Interviewer: What surface does this nanobody cover?

Designer: It sits on acylphosphatase from Hyphomicrobiales, where a helix lies beside beta strands. The patch mixes charged side chains with hydrophobic ones. All structures and binding effects here come from a prediction model, so they are plausible guesses, not measurements.

Interviewer: The target sequence is: MSDLLTIHVLIEGRVQGVGYRAWCADEAIARDLSGWVRNLKSGAVEAVFSGNKETVSDMLDAVWHGPRFARVRTVNELDVVEPSNGSFEIRDTA

The starting nanobody is: EVQLVESGGGLVQPGGSLRLSCAASGFIDFVWGMSWVRQAPGKGLEWVATINYSGTKIDYVDSVKGRFTISRDNAKKSLYLQMNSLRAEDTAVYYCAKGQTEFGGPDSRGQGTLVTVSS

Computed backbone of the complex, before any changes:
């Protein structure tokens, strides 16, 4: 119960047009995480991960890698958001 | 704002030891994997070691295996590098960094602590 974490991140680099969102959703679902991922018009990817603290931490390590053709330059924490529940989803570009 | 402050560097003879520390602040939760990277004079950044949140996944660049030990104290939001059997080629500015990549920008690492290994 007290080991839950929600984290909100901005992922920058060569992260759009390379299958990043689909990869991210697959990895989050495999870890039984809630949250969402979306492209931003800036070229970045924005994501929220909610779930077990250690599992969210493992996901944060994984997002640096990305899919084969991604090249992640930075992953930075954004403002705190409300916990997500339910299935991990891909959201519309903002 | 995340801030990382390295300390513990200094001048040491070959074969000597140093323990570097990194104090982290500004994290909402200290759950990120953390790394040490270094920059020798006139060279690019070199990844040295990485440790995940729980301390169960640790890796080192081959040149330091068996001599350096990375560790962390999550309650103190601190990262450490124990450096033994130091060599001249270990001379560098050492940075702690959020994440597991040499690609982190200035916001991803501290200002560094200088280690000089010299006779």
């Amino acid at each position: 119960m007290s080991d839950l974490l929600t984290i909100h991140v901005l992922i920058e680099g060569r992260v759009q047009g390379v299958g990043y969102r689909a990869w991210c959703a697959d990895e989050a679902i495999a870890r039984d995480l809630s949250g969402w991922v979306r492209n931003l018009k800036s070229g970045a990817v924005e994501a929220v991960f909610s779930g077990n603290k250690e599992t969210v931490s493992d996901m944060l390590d994984a997002v640096w890698h990305g899919p084969r053709f991604a090249r992640v330059r930075t992953v930075n924490e954004l403002d705190v958001v409300e916990p997500s529940n339910g299935s991990f989803e891909i959201r519309d570009t903002a | 704002e995340v801030q990382l402050v390295e300390s513990g560097g200094g001048l040491v003879q070959p074969g000597g030891s140093l323990r570097l520390s990194c104090a982290a602040s500004g994290f909402i939760d200290f759950v990120w994997g953390m790394s040490w990277v270094r920059q020798a004079p006139g060279k690019g950044l070199e990844w040295v070691a990485t440790i995940n949140y729980s301390g169960t996944k640790i890796d080192y660049v081959d040149s330091v295996k068996g001599r350096f030990t990375i560790s962390r104290d999550n309650a103190k939001k601190s990262l450490y590098l124990q450096m033994n059997s130091l060599r001249a080629e270990d001379t560098a500015v050492y940075y702690c960094a959020k994440g597991q990549t040499e690609f982190g920008g200035p916001d991803s690492r501290g200002q560094g602590t200088l280690v000089t290994v010299s006779s």

How are they numbered?

Designer: Sequentially along each chain, without an antibody numbering scheme. Substitutions are always in the binder, and each mutant is compared with the parent sequence, the best design so far.

Interviewer: Take Val31 to Asp, Lys98 to Val and Phe103 to Glu. Val31 rests against target Leu5 and Lys53, with a backbone hydrogen bond to Ser57. Lys98 hydrogen-bonds to target Asn76 and the Val75 backbone, while Phe103 grazes target Val72 and Arg73.

Designer: This mutant is predicted to destabilize the complex greatly, so the parent stays. No reliable binding arrangement emerges, though putting a charge beside a leucine may be costly.

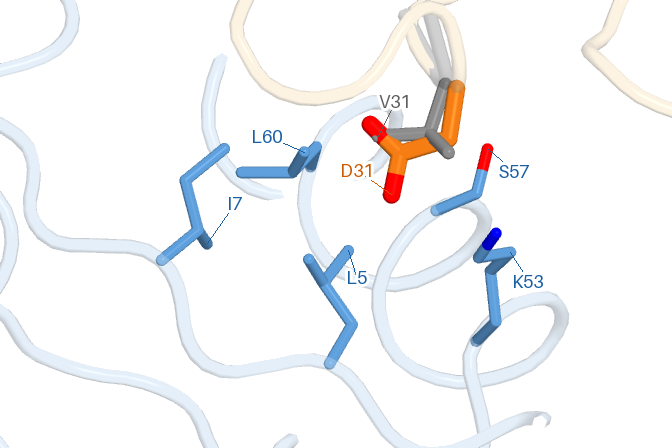
Val31 to Asp is overlaid on the parent's pose near target Leu5, Lys53 and Ser57, with the old side chain gray, the new orange and target residues blue. Each close-up shows one of several predicted models, with close polar atoms joined by dashes; only those that persist from model to model count as bonds in the text.

Interviewer: What about Ile28 to Val, Trp32 to Leu and Gln100 to Leu? Ile28 touches target Glu77 and Val80, Trp32 lies against target Ile7, Val9, Leu60 and Val75, and Gln100 hydrogen-bonds to target Asp61.

Designer: Expected binding is about unchanged, and the parent is kept. Val28 gains a backbone hydrogen bond to target Glu77, Leu32 shifts to target Trp64, and Leu100 touches target Asp61 without bonding. Binder Ser54 loses its hydrogen bond to target Glu54. Gains and losses may cancel.

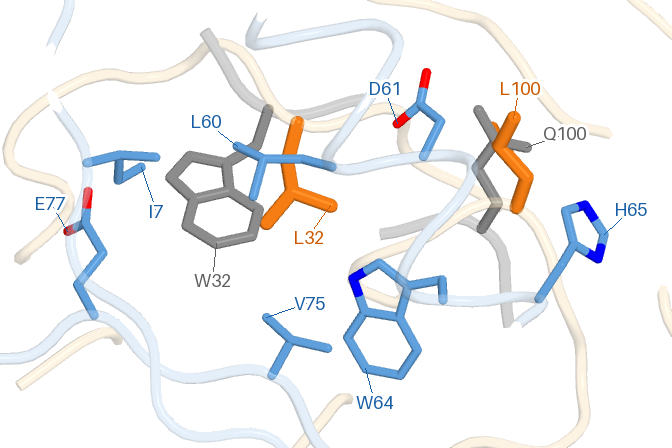
Trp32 to Leu and Gln100 to Leu appear with target Ile7, Leu60, Asp61 and Trp64.

Interviewer: And Gly33 to Glu, Lys98 to Tyr and Phe103 to Tyr? Gly33's backbone bonds to target Asp61, while the other two face the strands.

Designer: That is expected to be a weaker binder. Tyr98 trades the lysine's hydrogen bonds for contact with target Trp64, and Tyr103 meets target Arg71. Glu33 keeps the backbone bond but brings its negative charge close to target Asp61, probably causing repulsion.

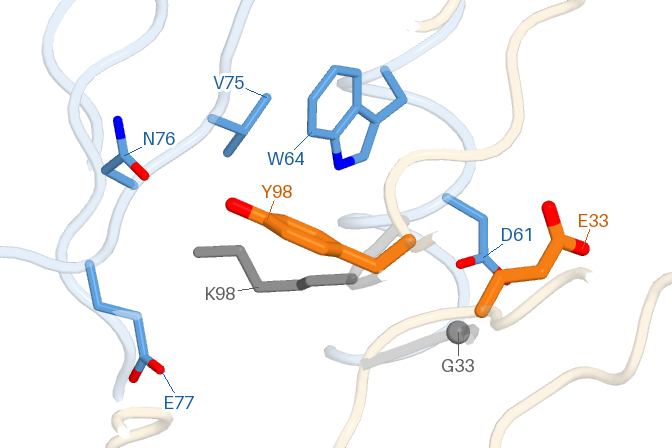
Lys98 to Tyr and Gly33 to Glu appear with target Asp61, Trp64, Val75 and Asn76.

Interviewer: Suppose it is just Lys98 to Asp and Phe103 to Gly, replacing those same strand contacts.

Designer: The pair is predicted to destabilize the complex, and the binder's placement becomes uncertain. Aspartate cannot donate hydrogen bonds as lysine does, which may contribute.

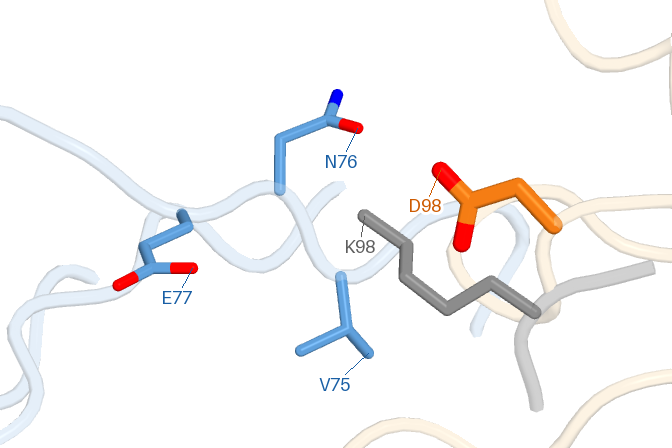
Lys98 to Asp is shown beside target Val75, Asn76 and Glu77.

Interviewer: How about Asp29 to Glu, Val31 to Thr and Gly33 to Arg? The first two touch target Leu5, and the glycine bonds to target Asp61.

Designer: A weaker binder is expected. There is no dependable structure to explain why, though arginine may need more room than the glycine site offers.

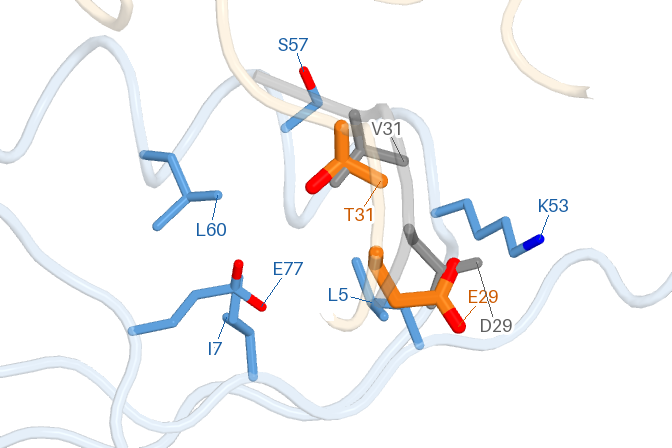
Val31 to Thr and Asp29 to Glu appear near target Leu5, Lys53 and Glu77.

Interviewer: Consider Gly105 to Tyr and Pro106 to Asn, in the CDR3 loop. Gly105 brushes target Thr74, and Pro106 has no lasting contact.

Designer: Together they are predicted to stabilize the complex, and both enter the parent sequence. Tyr105 only skims target Trp64 and Arg73, and Asn106 has no regular partner, so the contacts don't explain the gain.

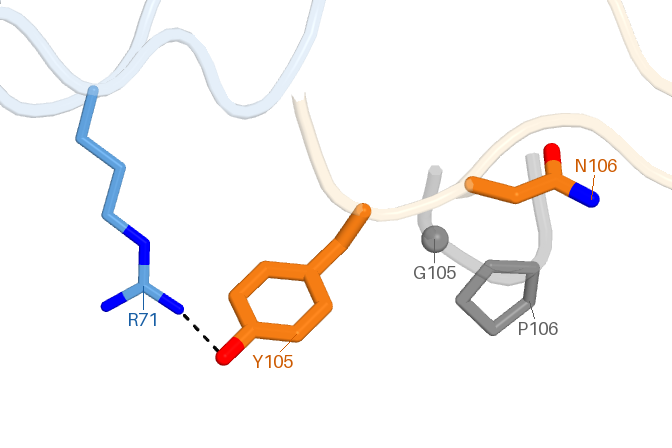
Gly105 to Tyr and Pro106 to Asn appear near target Arg71, with the old binder overlaid on the new pose.

Interviewer: What of Tyr53 to Trp with Lys98 to Gly? Tyr53 leans on target Lys53 and Ser57, and Lys98 still bonds to target Val75 and Asn76.

Designer: This mutant is expected to be a weaker binder and is dropped. Trp53 adds contact with target Glu54, but Gly98 hardly reaches target Trp64. Losing the lysine's hydrogen bonds is a likely cost.

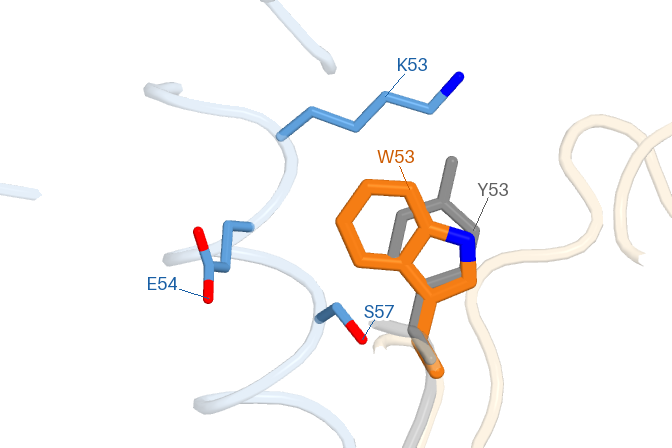
Tyr53 to Trp is shown against target Lys53, Glu54 and Ser57.

Interviewer: Next come Trp32 to Pro, Gly99 to Arg and Asp107 to Lys. Trp32 covers target Val9, Leu60 and Val75, Gly99 grazes target Trp64, and Asp107 touches target Thr74.

Designer: They are predicted to destabilize the complex severely, leaving no trustworthy pose. Proline removes a broad hydrophobic surface and constrains the backbone, but the charge changes could matter too.

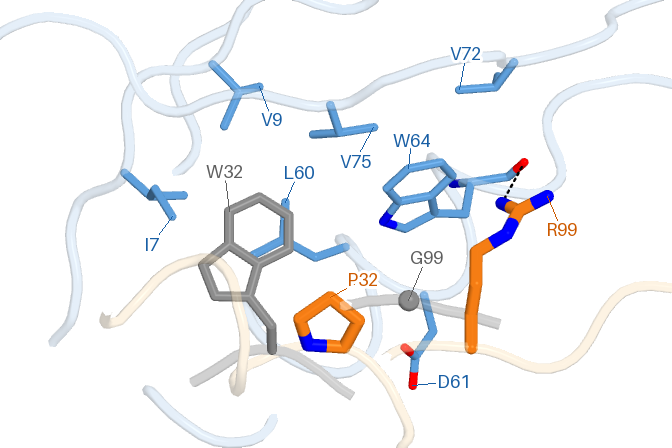
Trp32 to Pro and Gly99 to Arg appear with target Val9, Leu60, Trp64 and Val75.

Interviewer: And Gly33 to Phe, Ser54 to Gly and Phe103 to Met? Gly33 and Ser54 hydrogen-bond to target Asp61 and Glu54 respectively, and Phe103 lightly touches target Trp64 and Val72.

Designer: A much weaker binder is expected, with unresolved contacts. As with glutamate and arginine, a large side chain at binder position 33 may fit poorly, though no mutant isolates that effect.

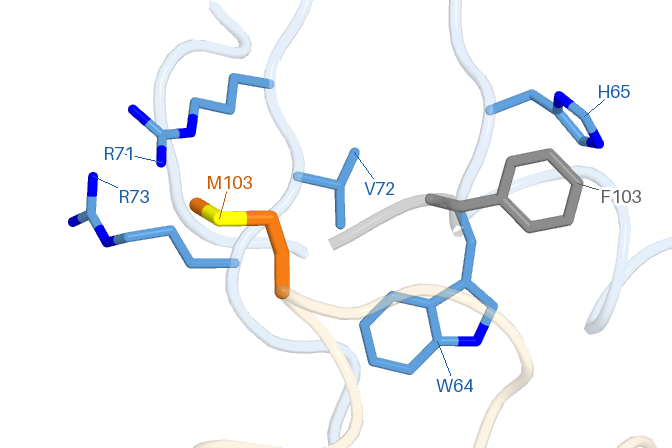
Phe103 to Met is overlaid on the parent's pose near target Trp64, His65 and Val72.

Interviewer: Take Phe30 to Asp, Gln100 to Val and Asp107 to Glu. Phe30 has no consistent partner, Gln100 now only brushes target Asp61, and Asp107 rests on target Thr74.

Designer: This set is predicted to stabilize the complex and is carried forward. Glu107 forms a salt bridge and a backbone-to-backbone hydrogen bond with target Arg73. Val100 settles against target Asp61 and His65, and Asp30 grazes target Lys53. Binder Ile28 and Asp29 gain backbone bonds to target Glu77, although binder Gly33 loses its bond. Glutamate's extra reach may help it pair with the arginine.

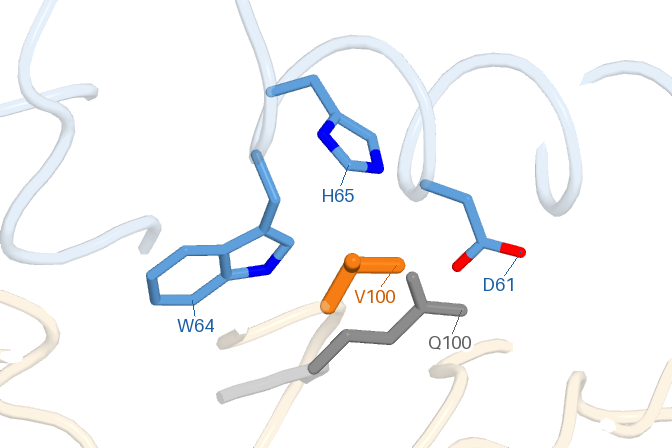
Gln100 to Val is shown with target Asp61, Trp64 and His65.

Interviewer: What happens with Phe27 to Met, Gly99 to Ser and Glu107 to Asp? Phe27 skims target Glu77, Gly99 skims target Trp64, and Glu107 pairs with target Arg73.

Designer: The mutant is expected to be a far weaker binder and cannot be placed reliably. Shortening the acid may break the salt bridge, but earlier parents accommodate Asp107, so the other substitutions may share the blame.

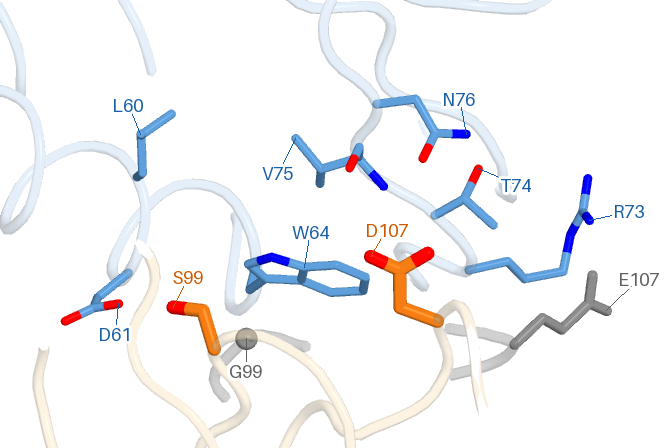
Glu107 to Asp and Gly99 to Ser are overlaid on the parent's pose near target Trp64, Arg73 and Thr74.

Interviewer: How about Ile28 to Thr, Asp29 to Phe and Thr101 to Asp? Ile28 and Asp29 both touch target Glu77 and make backbone bonds to it, placing two acids close together. Thr101 has no persistent contact.

Designer: These are predicted to stabilize the complex greatly, and all three join the parent sequence. Thr28 keeps the backbone bond and adds a side-chain hydrogen bond to target Glu77, while Phe29 and Asp101 have no steady partners. Binder Asp30 gains a salt bridge with target Lys53, and binder Trp32 picks up target Val9 and Trp64. Offering the glutamate a hydroxyl while removing a neighboring acid plausibly helps.

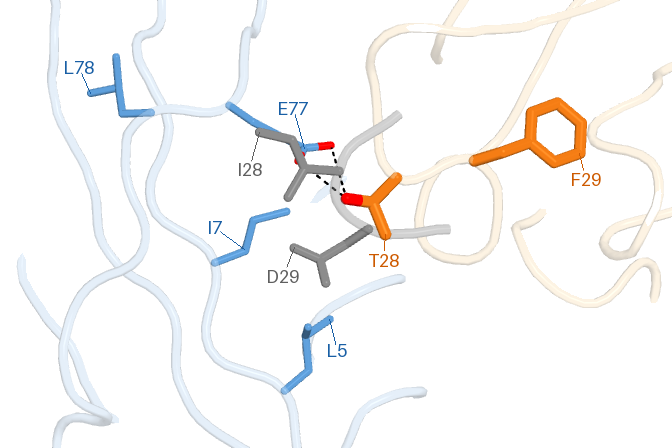
Ile28 to Thr and Asp29 to Phe appear with target Leu5, Ile7 and Glu77.

Interviewer: Consider Phe27 to His, Asp30 to Trp and Ser108 to Asn. Asp30 holds that salt bridge, Phe27 brushes target Glu77, and Ser108 grazes target Trp64, Arg73 and Thr74.

Designer: A far weaker binder is expected. Yet Trp30 contacts target Leu5 and Lys53, and Asn108 hydrogen-bonds to target Val75 and Asn76, while His27 has no lasting contact. The losses probably count for more: the salt bridge, binder Thr28's backbone bond, and the contacts of binder Trp32 and Val100 with target Trp64.

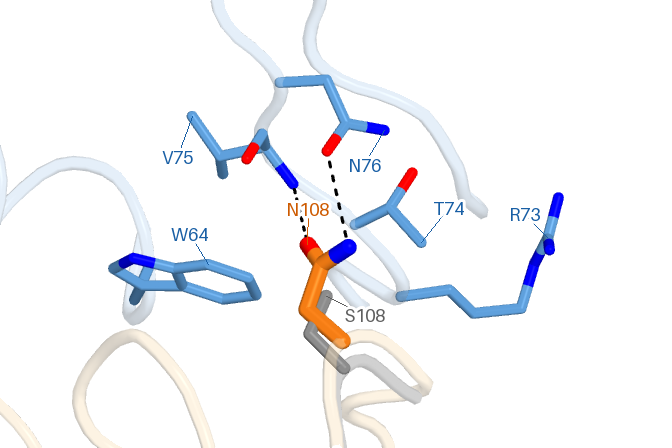
Ser108 to Asn is shown with target Trp64, Thr74, Val75 and Asn76.

Interviewer: And Thr28 to Asn, Lys57 to Arg and Lys98 to Trp? Thr28 bonds to target Glu77, Lys57 forms a salt bridge with target Asp58, and Lys98 bonds to target Val75 and Asn76.

Designer: The combination is predicted to destabilize the complex. Asn28 preserves the threonine's bonds and Arg57 switches to target Asp61, but Trp98 merely brushes target Trp64. The missing strand hydrogen bonds are again a plausible cause.

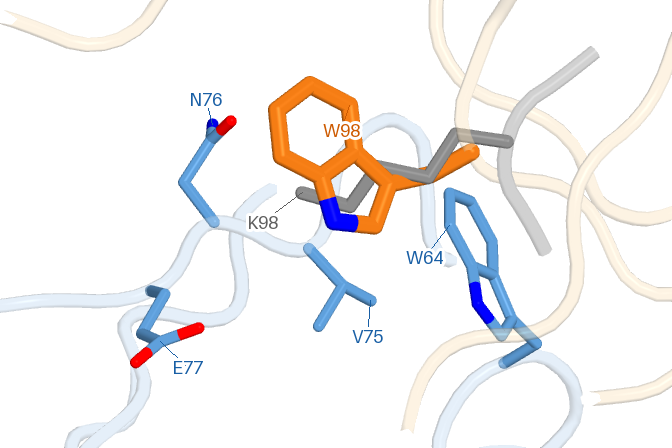
Lys98 to Trp appears beside target Trp64, Val75 and Asn76.

Interviewer: What about Val31 to Phe and Tyr53 to Leu? Val31 touches target Leu5 and bonds to Ser57, while Tyr53 lies across target Lys53, Glu54 and Ser57.

Designer: This is expected to be a much weaker binder, with no convincing pose. Phenylalanine may crowd the valine site, and leucine may cover the helix less well than a flat ring.

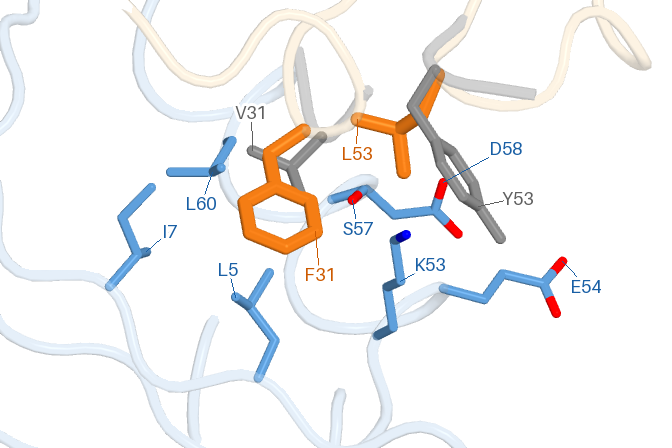
Val31 to Phe and Tyr53 to Leu are overlaid on the parent's pose near target Leu5, Lys53, Glu54 and Ser57.

Interviewer: Take Glu102 to Asp, Phe103 to Tyr and Asn106 to Met. Glu102 grazes target His65, Phe103 rests against it, and Asn106 now contacts target Trp64.

Designer: They are predicted to destabilize the complex substantially. None of the new residues keeps a regular contact. Binder Asp101 reaches target Trp64, but binder Trp32 and Val100 lose it, suggesting that the loops sit differently against the helix.

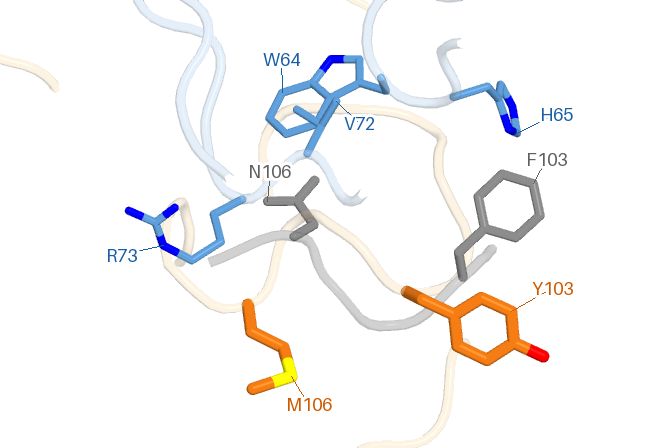
Asn106 to Met and Phe103 to Tyr appear with target Trp64, His65, Val72 and Arg73.

Interviewer: Which design comes out best overall?

Designer: The one combining Gly105 to Tyr, Pro106 to Asn, Phe30 to Asp, Gln100 to Val, Asp107 to Glu, Ile28 to Thr, Asp29 to Phe and Thr101 to Asp. It is expected to be a far stronger binder than the start, and its interface is modelled with confidence.

Its sequence is: EVQLVESGGGLVQPGGSLRLSCAASGFTFDVWGMSWVRQAPGKGLEWVATINYSGTKIDYVDSVKGRFTISRDNAKKSLYLQMNSLRAEDTAVYYCAKGVDEFGYNESRGQGTLVTVSS

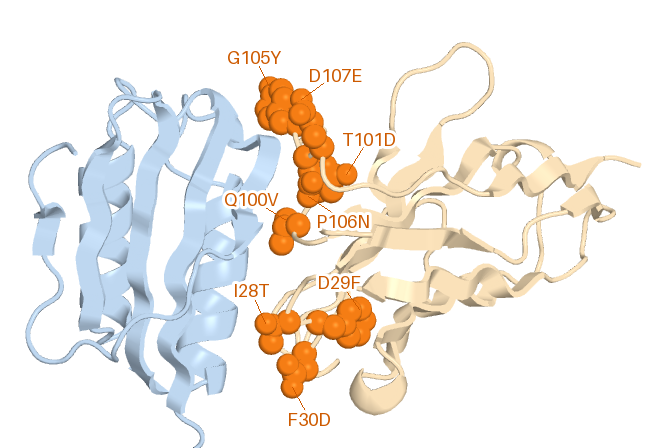
The whole final complex shows the target in pale blue and the binder in pale orange, with side chains that differ from the start as orange spheres.

Interviewer: So what does this target want from a binder?

Designer: The predictions favor a hydrophobic center ringed by matched polar groups. Binder Trp32 covers target Ile7, Val9, Leu60, Trp64 and Val75, although leucine is tolerated there in one mutant. A compact Val31 suits target Leu5, while binder Tyr53, Val100 and Phe103 lay rings or nonpolar surface along the helix.

Around these, they favor hydrogen-bond donors: binder Thr28 for target Glu77, and binder Lys98 for target Val75 and Asn76. They also favor opposite charges, with binder Asp30, Lys57 and Glu107 facing target Lys53, Asp58 and Arg73 respectively.

They argue against acids beside target Asp61 or Glu77, and every mutant replacing binder Val31, Gly33 or Lys98 fares worse. Since the substitutions always come in groups, each single-position preference remains an inference.